Designing a minibinder against a Clostridium perfringens PPC domain

An exposed β-strand offers a binder backbone amides and carbonyls that water already satisfies. The binder must substitute well-aligned hydrogen bonds of its own while accommodating the greasy and charged side chains nearby. That was the problem posed by this target, a PPC domain-containing protein from Clostridium perfringens, or possibly one domain of it.

Target sequence: MEIIECLYSIDIQNPSDLNIVVENLDNIKMNWLLYSADDLSNYVDYANVGGNKLSNTCKLNPGKYYLCVYQFENSGTGNYTVNLQNK

Starting 93-residue binder: FFFSVNLGGGPWFDDNGNPLDVDADVTIYDVDDDDDDIIKYDLKIDQTIKKGDKTIPITIYLKVEIDKKKGSITITQTKRSKSNKDIVDFVNQ

Predicted structure:
Amino acid sequence: MEIIECLYSIDIQNPSDLNIVVENLDNIKMNWLLYSADDLSNYVDYANVGGNKLSNTCKLNPGKYYLCVYQFENSGTGNYTVNLQNK
Amino acid sequence: FFFSVNLGGGPWFDDNGNPLDVDADVTIYDVDDDDDDIIKYDLKIDQTIKKGDKTIPITIYLKVEIDKKKGSITITQTKRSKSNKDIVDFVNQ
């Protein structure tokens, strides 16, 4: 069983390309999903570059989004870094 | 910036996709704004995750850096008081 942690709501003010990079600091298998706050049943984007820095440039319309980080191995604290930048 | 970020208090989801009930208390500390272009601060997020009449507390520590020249926000989780296994075990009891 997995639990998805969504600590980050992101408010997109203009149509934009948002670069999202999540860096794994503890070598625990992890990934991220991006949801629109309007539909939590389907993700709108995800990491399409794997490895230690999980990244994608997401083409987003204005609205509220949740960035959800999850870990496949549930031991430890699983520290990570999130970088958000307009491209 | 064409985006803003709200930190802390976002939902935890169970494996059916349902949001868990979470109360959060956010403390901002160690603010460093000496550089006009770079703001750094730490956050302590005290969450109470609820399921039915049961609760589990979790504290999450973040470091935040805002770089106004790059238009970037960097958030580092440096520590938290419960593992994902602790939360999974709580939800499944």
């Amino acid at each position: 069983m997995e639990i998805i942690e969504c600590l980050y709501s992101i408010d997109i003010q203009n149509p934009s390309d948002l670069n999202i990079v999540v860096e794994n600091l503890d070598n625990i298998k992890m990934n991220w999903l991006l949801y629109s706050a309007d539909d939590l049943s389907n993700y709108v984007d995800y990491a399409n570059v794997g490895g230690n820095k999980l990244s994608n440039t997401c083409k987003l319309n204005p609205g509220k989004y949740y960035l959800c980080v999850y870990q496949f191995e549930n031991s430890g604290t699983g520290n990570y870094t999130v970088n958000l930048q307009n491209k | 910036f064409f985006f803003s970020v709200n930190l802390g208090g976002g939902p935890w989801f169970d494996d059916n996709g349902n949001p868990l009930d979470v109360d959060a208390d956010v403390t901002i500390y160690d603010v460093d704004d000496d550089d006009d272009d770079i703001i750094k601060y730490d956050l302590k997020i005290d969450q109470t995750i609820k399921k039915g009449d049961k609760t589990i507390p979790i504290t999450i520590y973040l470091k935040v850096e805002i770089d106004k020249k790059k238009g970037s926000i960097t958030i580092t989780q440096t520590k938290r008081s419960k593992s994902n296994k602790d939360i999974v075990d709580f939800v499944n009891q």

The starting binder paired its first two strands with the target's N-terminal stretch and its sixth strand with target Tyr80 to Leu84, while a helix lay over target Met1 and Ile3. All structures and outcomes were computed, with effects judged by comparing predicted interfaces, and none was measured. Each variant was built on the best design so far, called the working design. Residues belong to the binder unless labelled as the target's.

1. In the starting design, the variant L62Y/Q77N altered Leu62, which grazed target Tyr8, and Gln77, which hydrogen-bonded to target Gly78, Asn79 and Tyr80. It was predicted to weaken binding. Tyr62 packed against target Leu7 and Tyr8, but Asn77 held only target Tyr80, perhaps because its shorter side chain could not reach the neighboring loop.

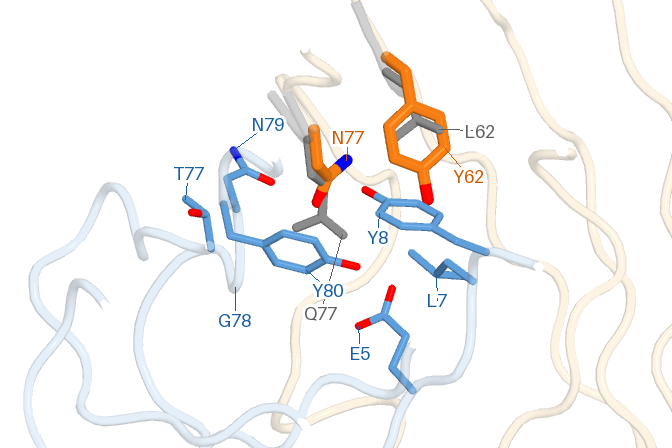
Q77N and L62Y near target Leu7, Tyr8, Gly78, Asn79 and Tyr80, with old side chains gray, new ones orange and target residues blue. Dashes in these pictures mark polar contacts in a single prediction; a bond that most other predictions lack is treated as absent in the text.

2. N6Q/R80K/K85L replaced Asn6, backbone-paired with target Ser9; Arg80, salt-bridged to target Glu5; and Lys85, resting on target Asn74. The set was predicted to be harmless but was not adopted. The pairing and salt bridge survived, and Leu85 added a backbone bond to target Asn74. Either positive side chain apparently served at position 80.

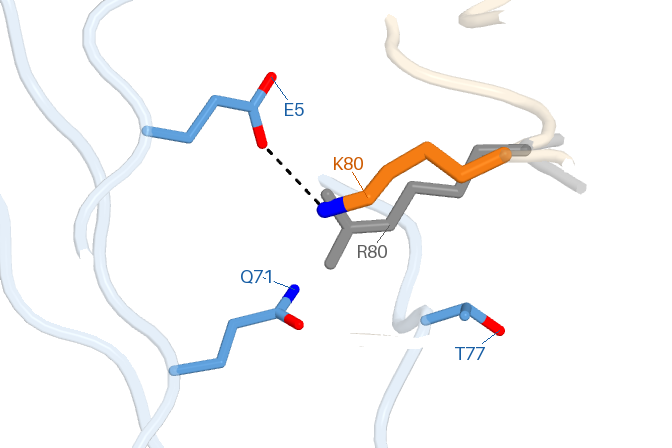
R80K beside target Glu5 and Thr77.

3. Before P11V/N84K/V88Q, Pro11 paired with target Cys6 and touched target Tyr66, Asn84 made only glancing contacts, and Val88 covered target Met1 and Ile3. This variant was predicted to boost binding and became the working design. Val11 kept the pairing, Lys84 formed a salt bridge with target Glu2, and Gln88 bonded to the backbone of target Ile3. Valine's preference for strands or the new polar contacts could have been responsible.

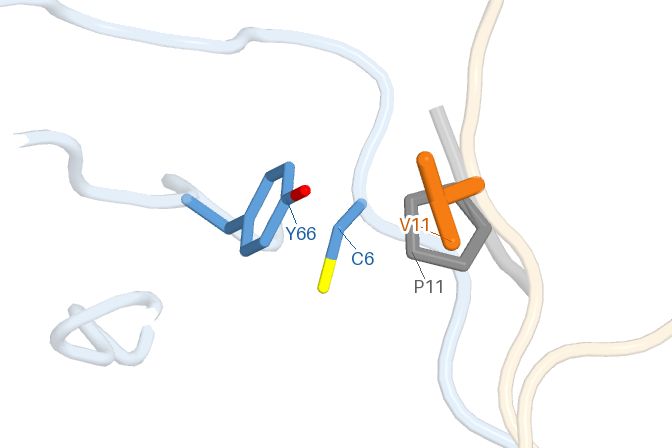
P11V beside target Cys6 and Tyr66.

4. F3M/T76S changed Phe3, nestled among target Ile10, Leu18, Leu84, Gln85 and Asn86, and Thr76, hydrogen-bonded to target Thr81. Binding was predicted to diminish. Met3 reached only the two leucines, and Ser76 lost the bond. A flexible chain probably covered this largely hydrophobic patch less well than a ring, although either replacement could have mattered.

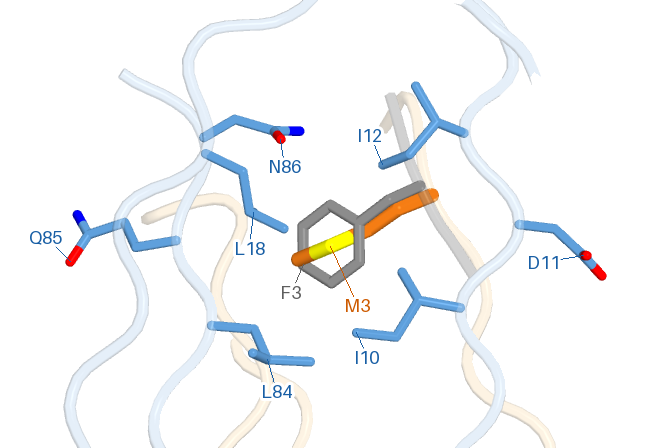
F3M among target Ile10, Leu18, Leu84, Gln85 and Asn86.

5. Gly10 skimmed target Cys6 and Leu7, and Ile87 packed on target Ile3. Replacing them in G10M/I87T was predicted to leave binding about the same. Met10 lay against target Glu5 and Leu7, while Thr87, branched like isoleucine, still met target Ile3. The added contact brought no net benefit, and the working design stood.

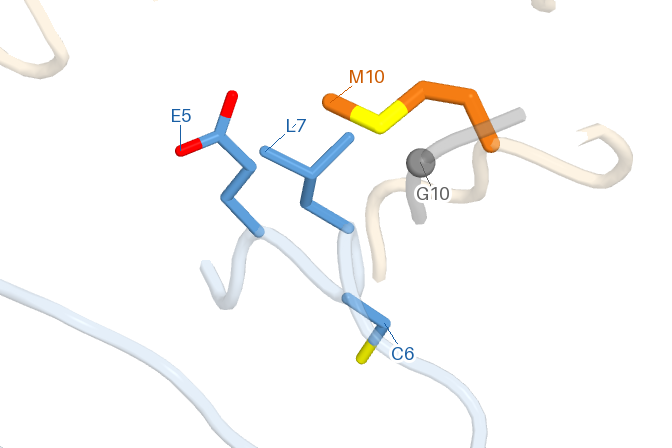
G10M near target Glu5, Cys6 and Leu7.

6. S4N/L62D involved Ser4, backbone-paired with target Asp11, and Leu62, now packed on target Leu7. The pair was predicted to be neutral and was set aside. Asn4 preserved the pairing, and Asp62 hydrogen-bonded to target Tyr8, possibly offsetting the lost packing.

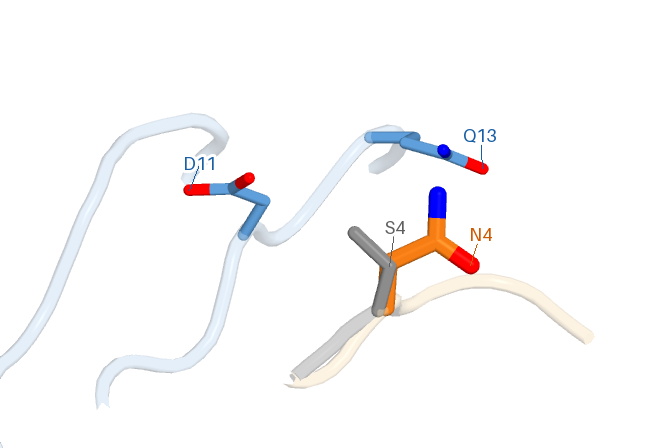
S4N beside target Asp11 and Gln13.

7. F3D/K84Y/Q88E replaced Phe3 in its hydrophobic patch, Lys84 at target Glu2 and Gln88 at target Ile3. The combination was predicted to be harmful. Asp3 made no lasting contact, as might be expected of a charge facing leucines. Tyr84 found target Glu5 and Val69 to Gln71 but gave up the salt bridge, and Glu88 packed without its predecessor's hydrogen bond.

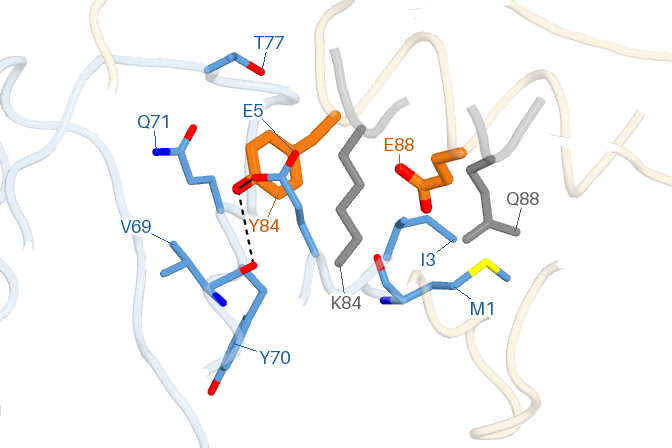
K84Y and Q88E near target Met1, Ile3, Glu5 and Val69 to Gln71.

8. I73L/Q77I altered Ile73, backbone-paired with target Leu84, and Gln77, bonded to target Gly78, Asn79 and Tyr80. Weaker binding was predicted. Both positions stayed paired, but Ile77 had no polar side chain to offer target Gly78 and Asn79. Leucine also favors strands less than isoleucine does, which may have contributed.

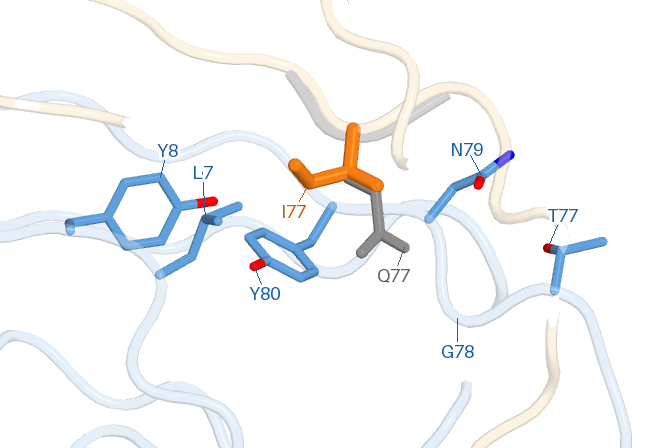
Q77I near target Gly78, Asn79 and Tyr80.

9. In S4P/I75V, the outgoing Ser4 paired with target Asp11, while Ile75 paired with target Val82 and packed on target Tyr8. This variant was predicted to diminish binding. Val75 retained both contacts, but Pro4 lost its pairing, and nearby Phe2 let go of target Gln13, Asn14 and Ser16. Proline, lacking an amide hydrogen, was the likelier cause.

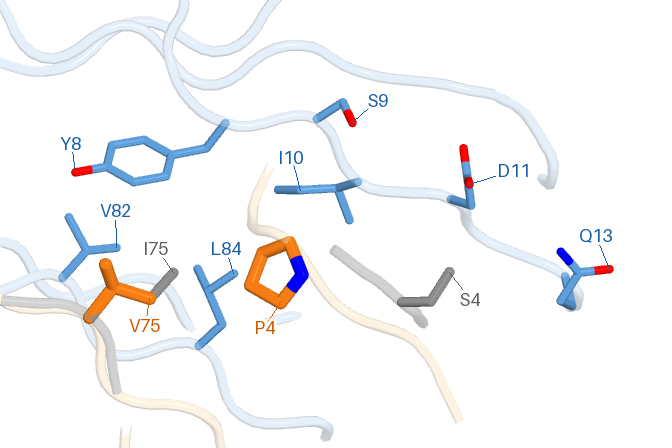
I75V and S4P near target Tyr8, Asp11 and Val82.

10. Thr74 hydrogen-bonded to target Asn83, and Arg80 bridged to target Glu5. Their replacement in T74Q/R80E was predicted to weaken binding. Gln74 kept its bond and added packing on target Thr81, whereas Glu80 placed a negative charge beside target Glu5. Exchanging attraction for repulsion offered the simplest explanation.

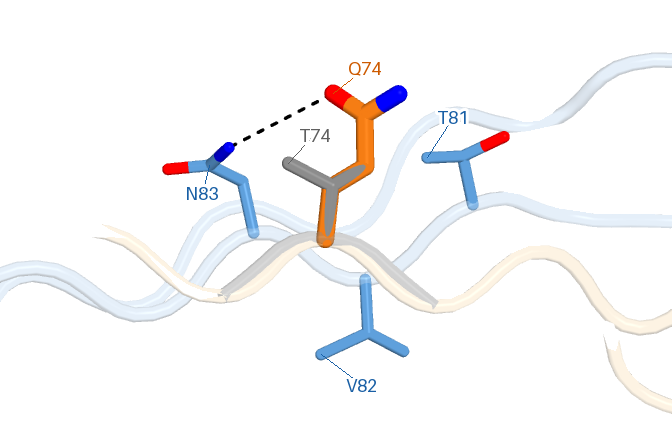
T74Q beside target Thr81, Val82 and Asn83.

11. Q77K/K85S changed Gln77, at target Gly78 to Tyr80, and Lys85, now both packed on and backbone-bonded to target Asn74. The replacements were predicted to be harmful. Ser85 kept both contacts, and Lys77 bonded to the backbone of target Thr77 and Gly78 but missed target Asn79. Glutamine's amide may have fitted better, though so small a difference left the result largely unexplained.

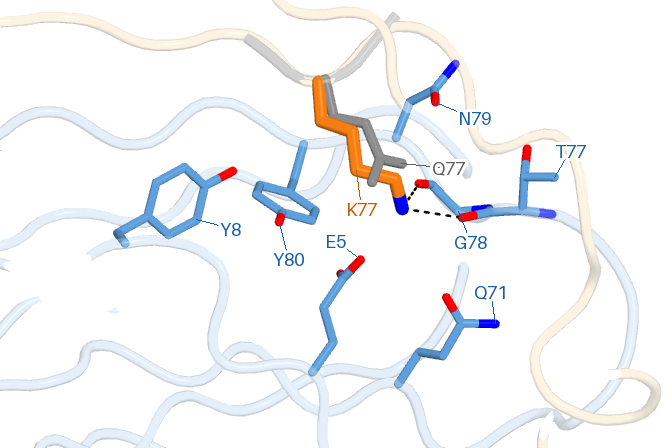
Q77K near target Thr77 to Tyr80.

12. L62R/K85P/I87L replaced the residues touching target Leu7, Asn74 and Ile3, respectively. Binding was predicted to weaken. Arg62 bonded to the backbone of target Leu7 and Leu87 extended to target Met1, but Pro85 lost hold of target Asn74. Proline may have disturbed the helix enough to outweigh the gains.

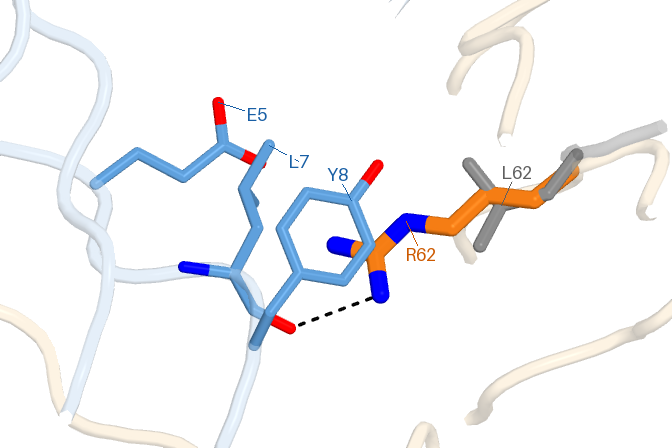
L62R near target Leu7 and Tyr8.

13. F13N/S83D/I87D altered Phe13, packed on target Cys6, Leu40 and Tyr66; Ser83, which brushed the loop around target Asn74; and Ile87, on target Ile3. This set was predicted to diminish binding. Asn13 kept only its backbone pairing with target Ile4, neither aspartate found a steady partner, and the Lys84 salt bridge disappeared. Loss of hydrophobic cover probably contributed.

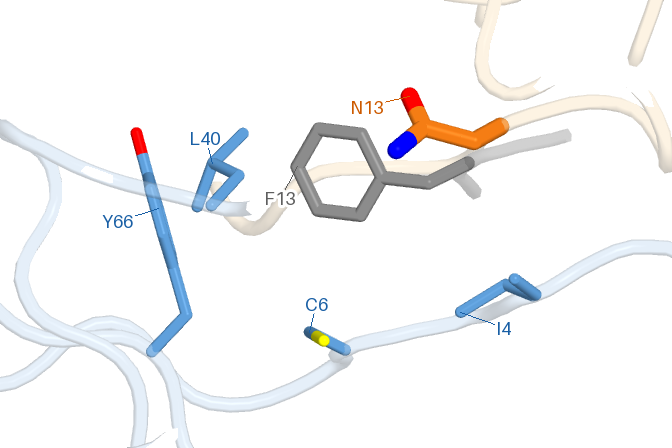
F13N among target Ile4, Cys6, Leu40 and Tyr66.

14. R80M/K84L exchanged the two residues salt-bridged to target Glu5 and Glu2. The variant was predicted to be harmful. Met80 scarcely reached the target, and Leu84 settled against target Gln71 and Asn74. Neutral side chains apparently could not compensate for both ion pairs, though their separate costs remained unknown.

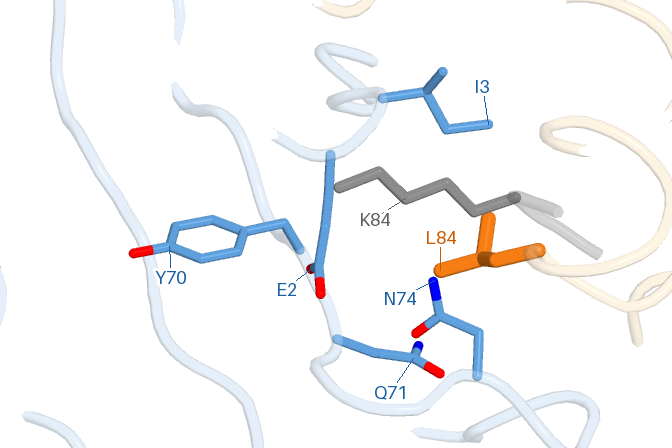
K84L near target Glu2, Gln71 and Asn74.

15. Before F1Y/N6I/Q88R, Phe1 hardly met the target, Asn6 paired with target Ser9, and Gln88 bonded to the backbone of target Ile3. The trio was predicted to weaken binding. Tyr1 stayed peripheral and Ile6 stayed paired. Arg88 traded the bond to target Ile3 for a salt bridge with target Glu2 and a bond to target Asn74, while Phe2 and Phe13 shed some contacts. No single cause stood out.

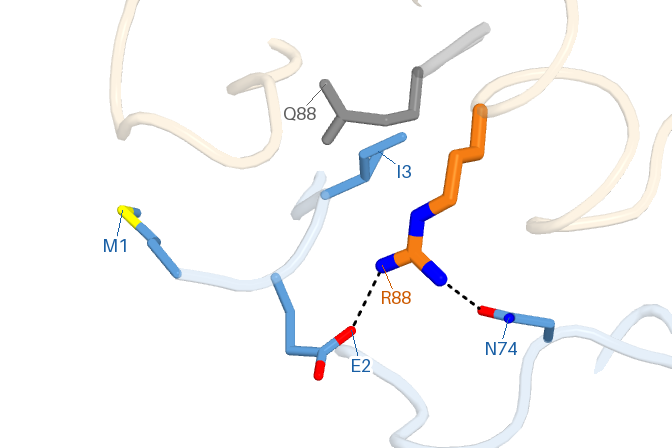
Q88R near target Glu2, Ile3 and Asn74.

16. Q47H/I73V replaced Gln47, which grazed target Leu7, and Ile73, backbone-paired with target Leu84. The variant was predicted to strengthen binding and became the working design. Both new residues behaved like the old, so their own contacts did not explain the gain. Elsewhere, Trp12 gained a hydrogen bond to target Glu5 and packing on target Leu7, and Phe13 traded target Tyr66 for Ile4, suggesting an indirect adjustment.

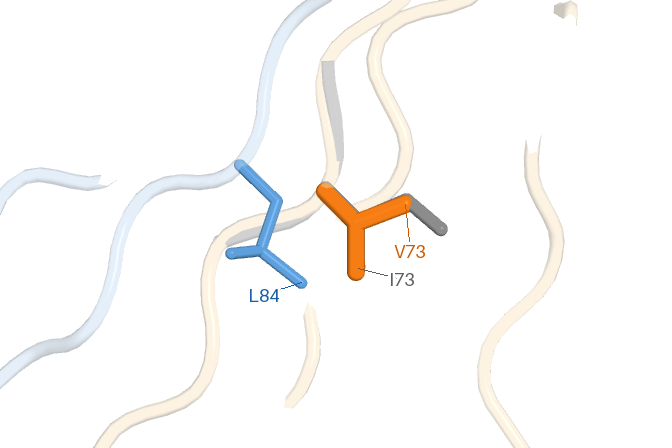
I73V beside target Leu84.

17. F2P/S4T/K70A changed Phe2, which contacted target Gln13, Asn14, Ser16 and Asn86, along with Ser4 and Lys70, whose bonds to target Asp11 and Gln85 used their own backbones. Little change in binding was predicted, and the variant was not kept. Thr4 and Ala70 preserved those bonds, while Pro2 merely packed on target Asn86.

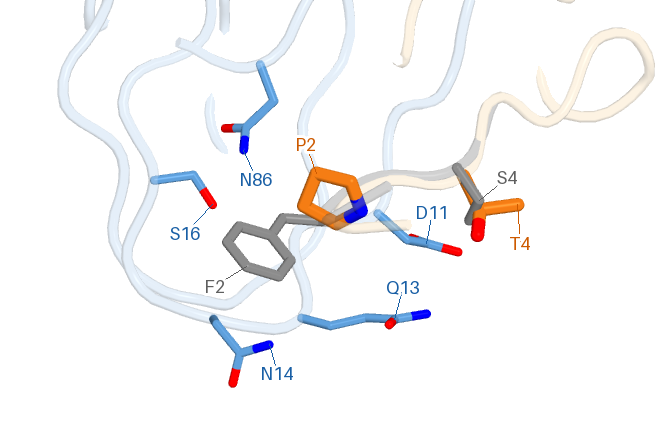
F2P and S4T near target Asp11, Gln13, Asn14, Ser16 and Asn86.

18. S4T/K70A replaced the same partners of target Asp11 and Gln85 but left Phe2 in place. It too was predicted to be harmless, and the working design stayed. Both bonds persisted, presumably because neither needed the original side chain. Comparison with variant 17 suggested that Phe2 contributed little despite its many contacts.

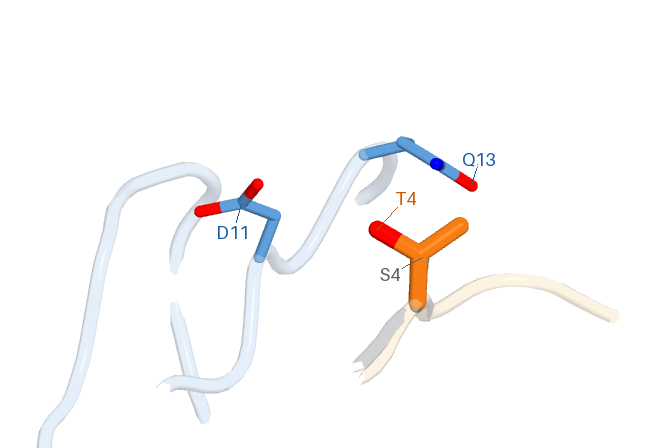
S4T beside target Asp11 and Gln13.

The best design was variant 16, which carried P11V/Q47H/I73V/N84K/V88Q and was predicted to bind far better than the start, with a confidently modelled interface.

Final sequence: FFFSVNLGGGVWFDDNGNPLDVDADVTIYDVDDDDDDIIKYDLKIDHTIKKGDKTIPITIYLKVEIDKKKGSVTITQTKRSKSKKDIQDFVNQ

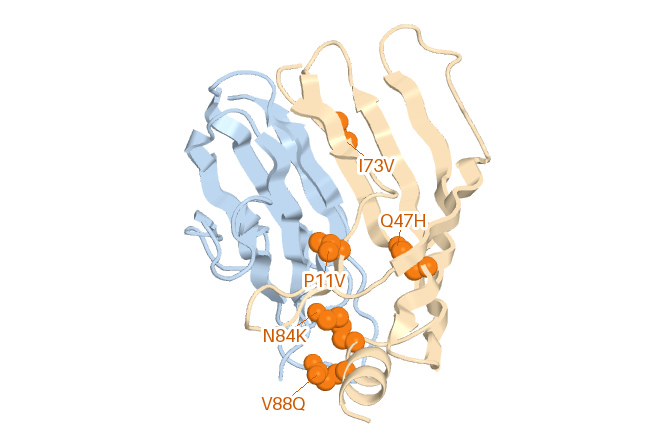
The final complex, with the target pale blue, the binder pale orange and side chains that differ from the start shown as orange spheres.

Because replacements came in groups, preferences at single positions remained inferences. The predictions favored intact backbone pairing through binder positions 4, 6, 11 and 13 on one side and 73, 75 and 77 on the other. Position 4 accepted serine, asparagine or threonine, and valine at 11 and 73 accompanied the gains. They also favored aromatic cover, with Phe3 over target Ile10, Leu18 and Leu84, and Phe13 over target Ile4, Cys6 and Leu40.

Among polar contacts, the predictions favored arginine or lysine at 80 facing target Glu5, glutamine at 77 beside target Gly78, and glutamine at 88 against the backbone of target Ile3. Lysine was preferred at 84, although its salt bridge was absent from the final model. The features to avoid were proline at 4 or 85, small polar or acidic residues in place of Phe3 or Phe13, and a negative charge at 80.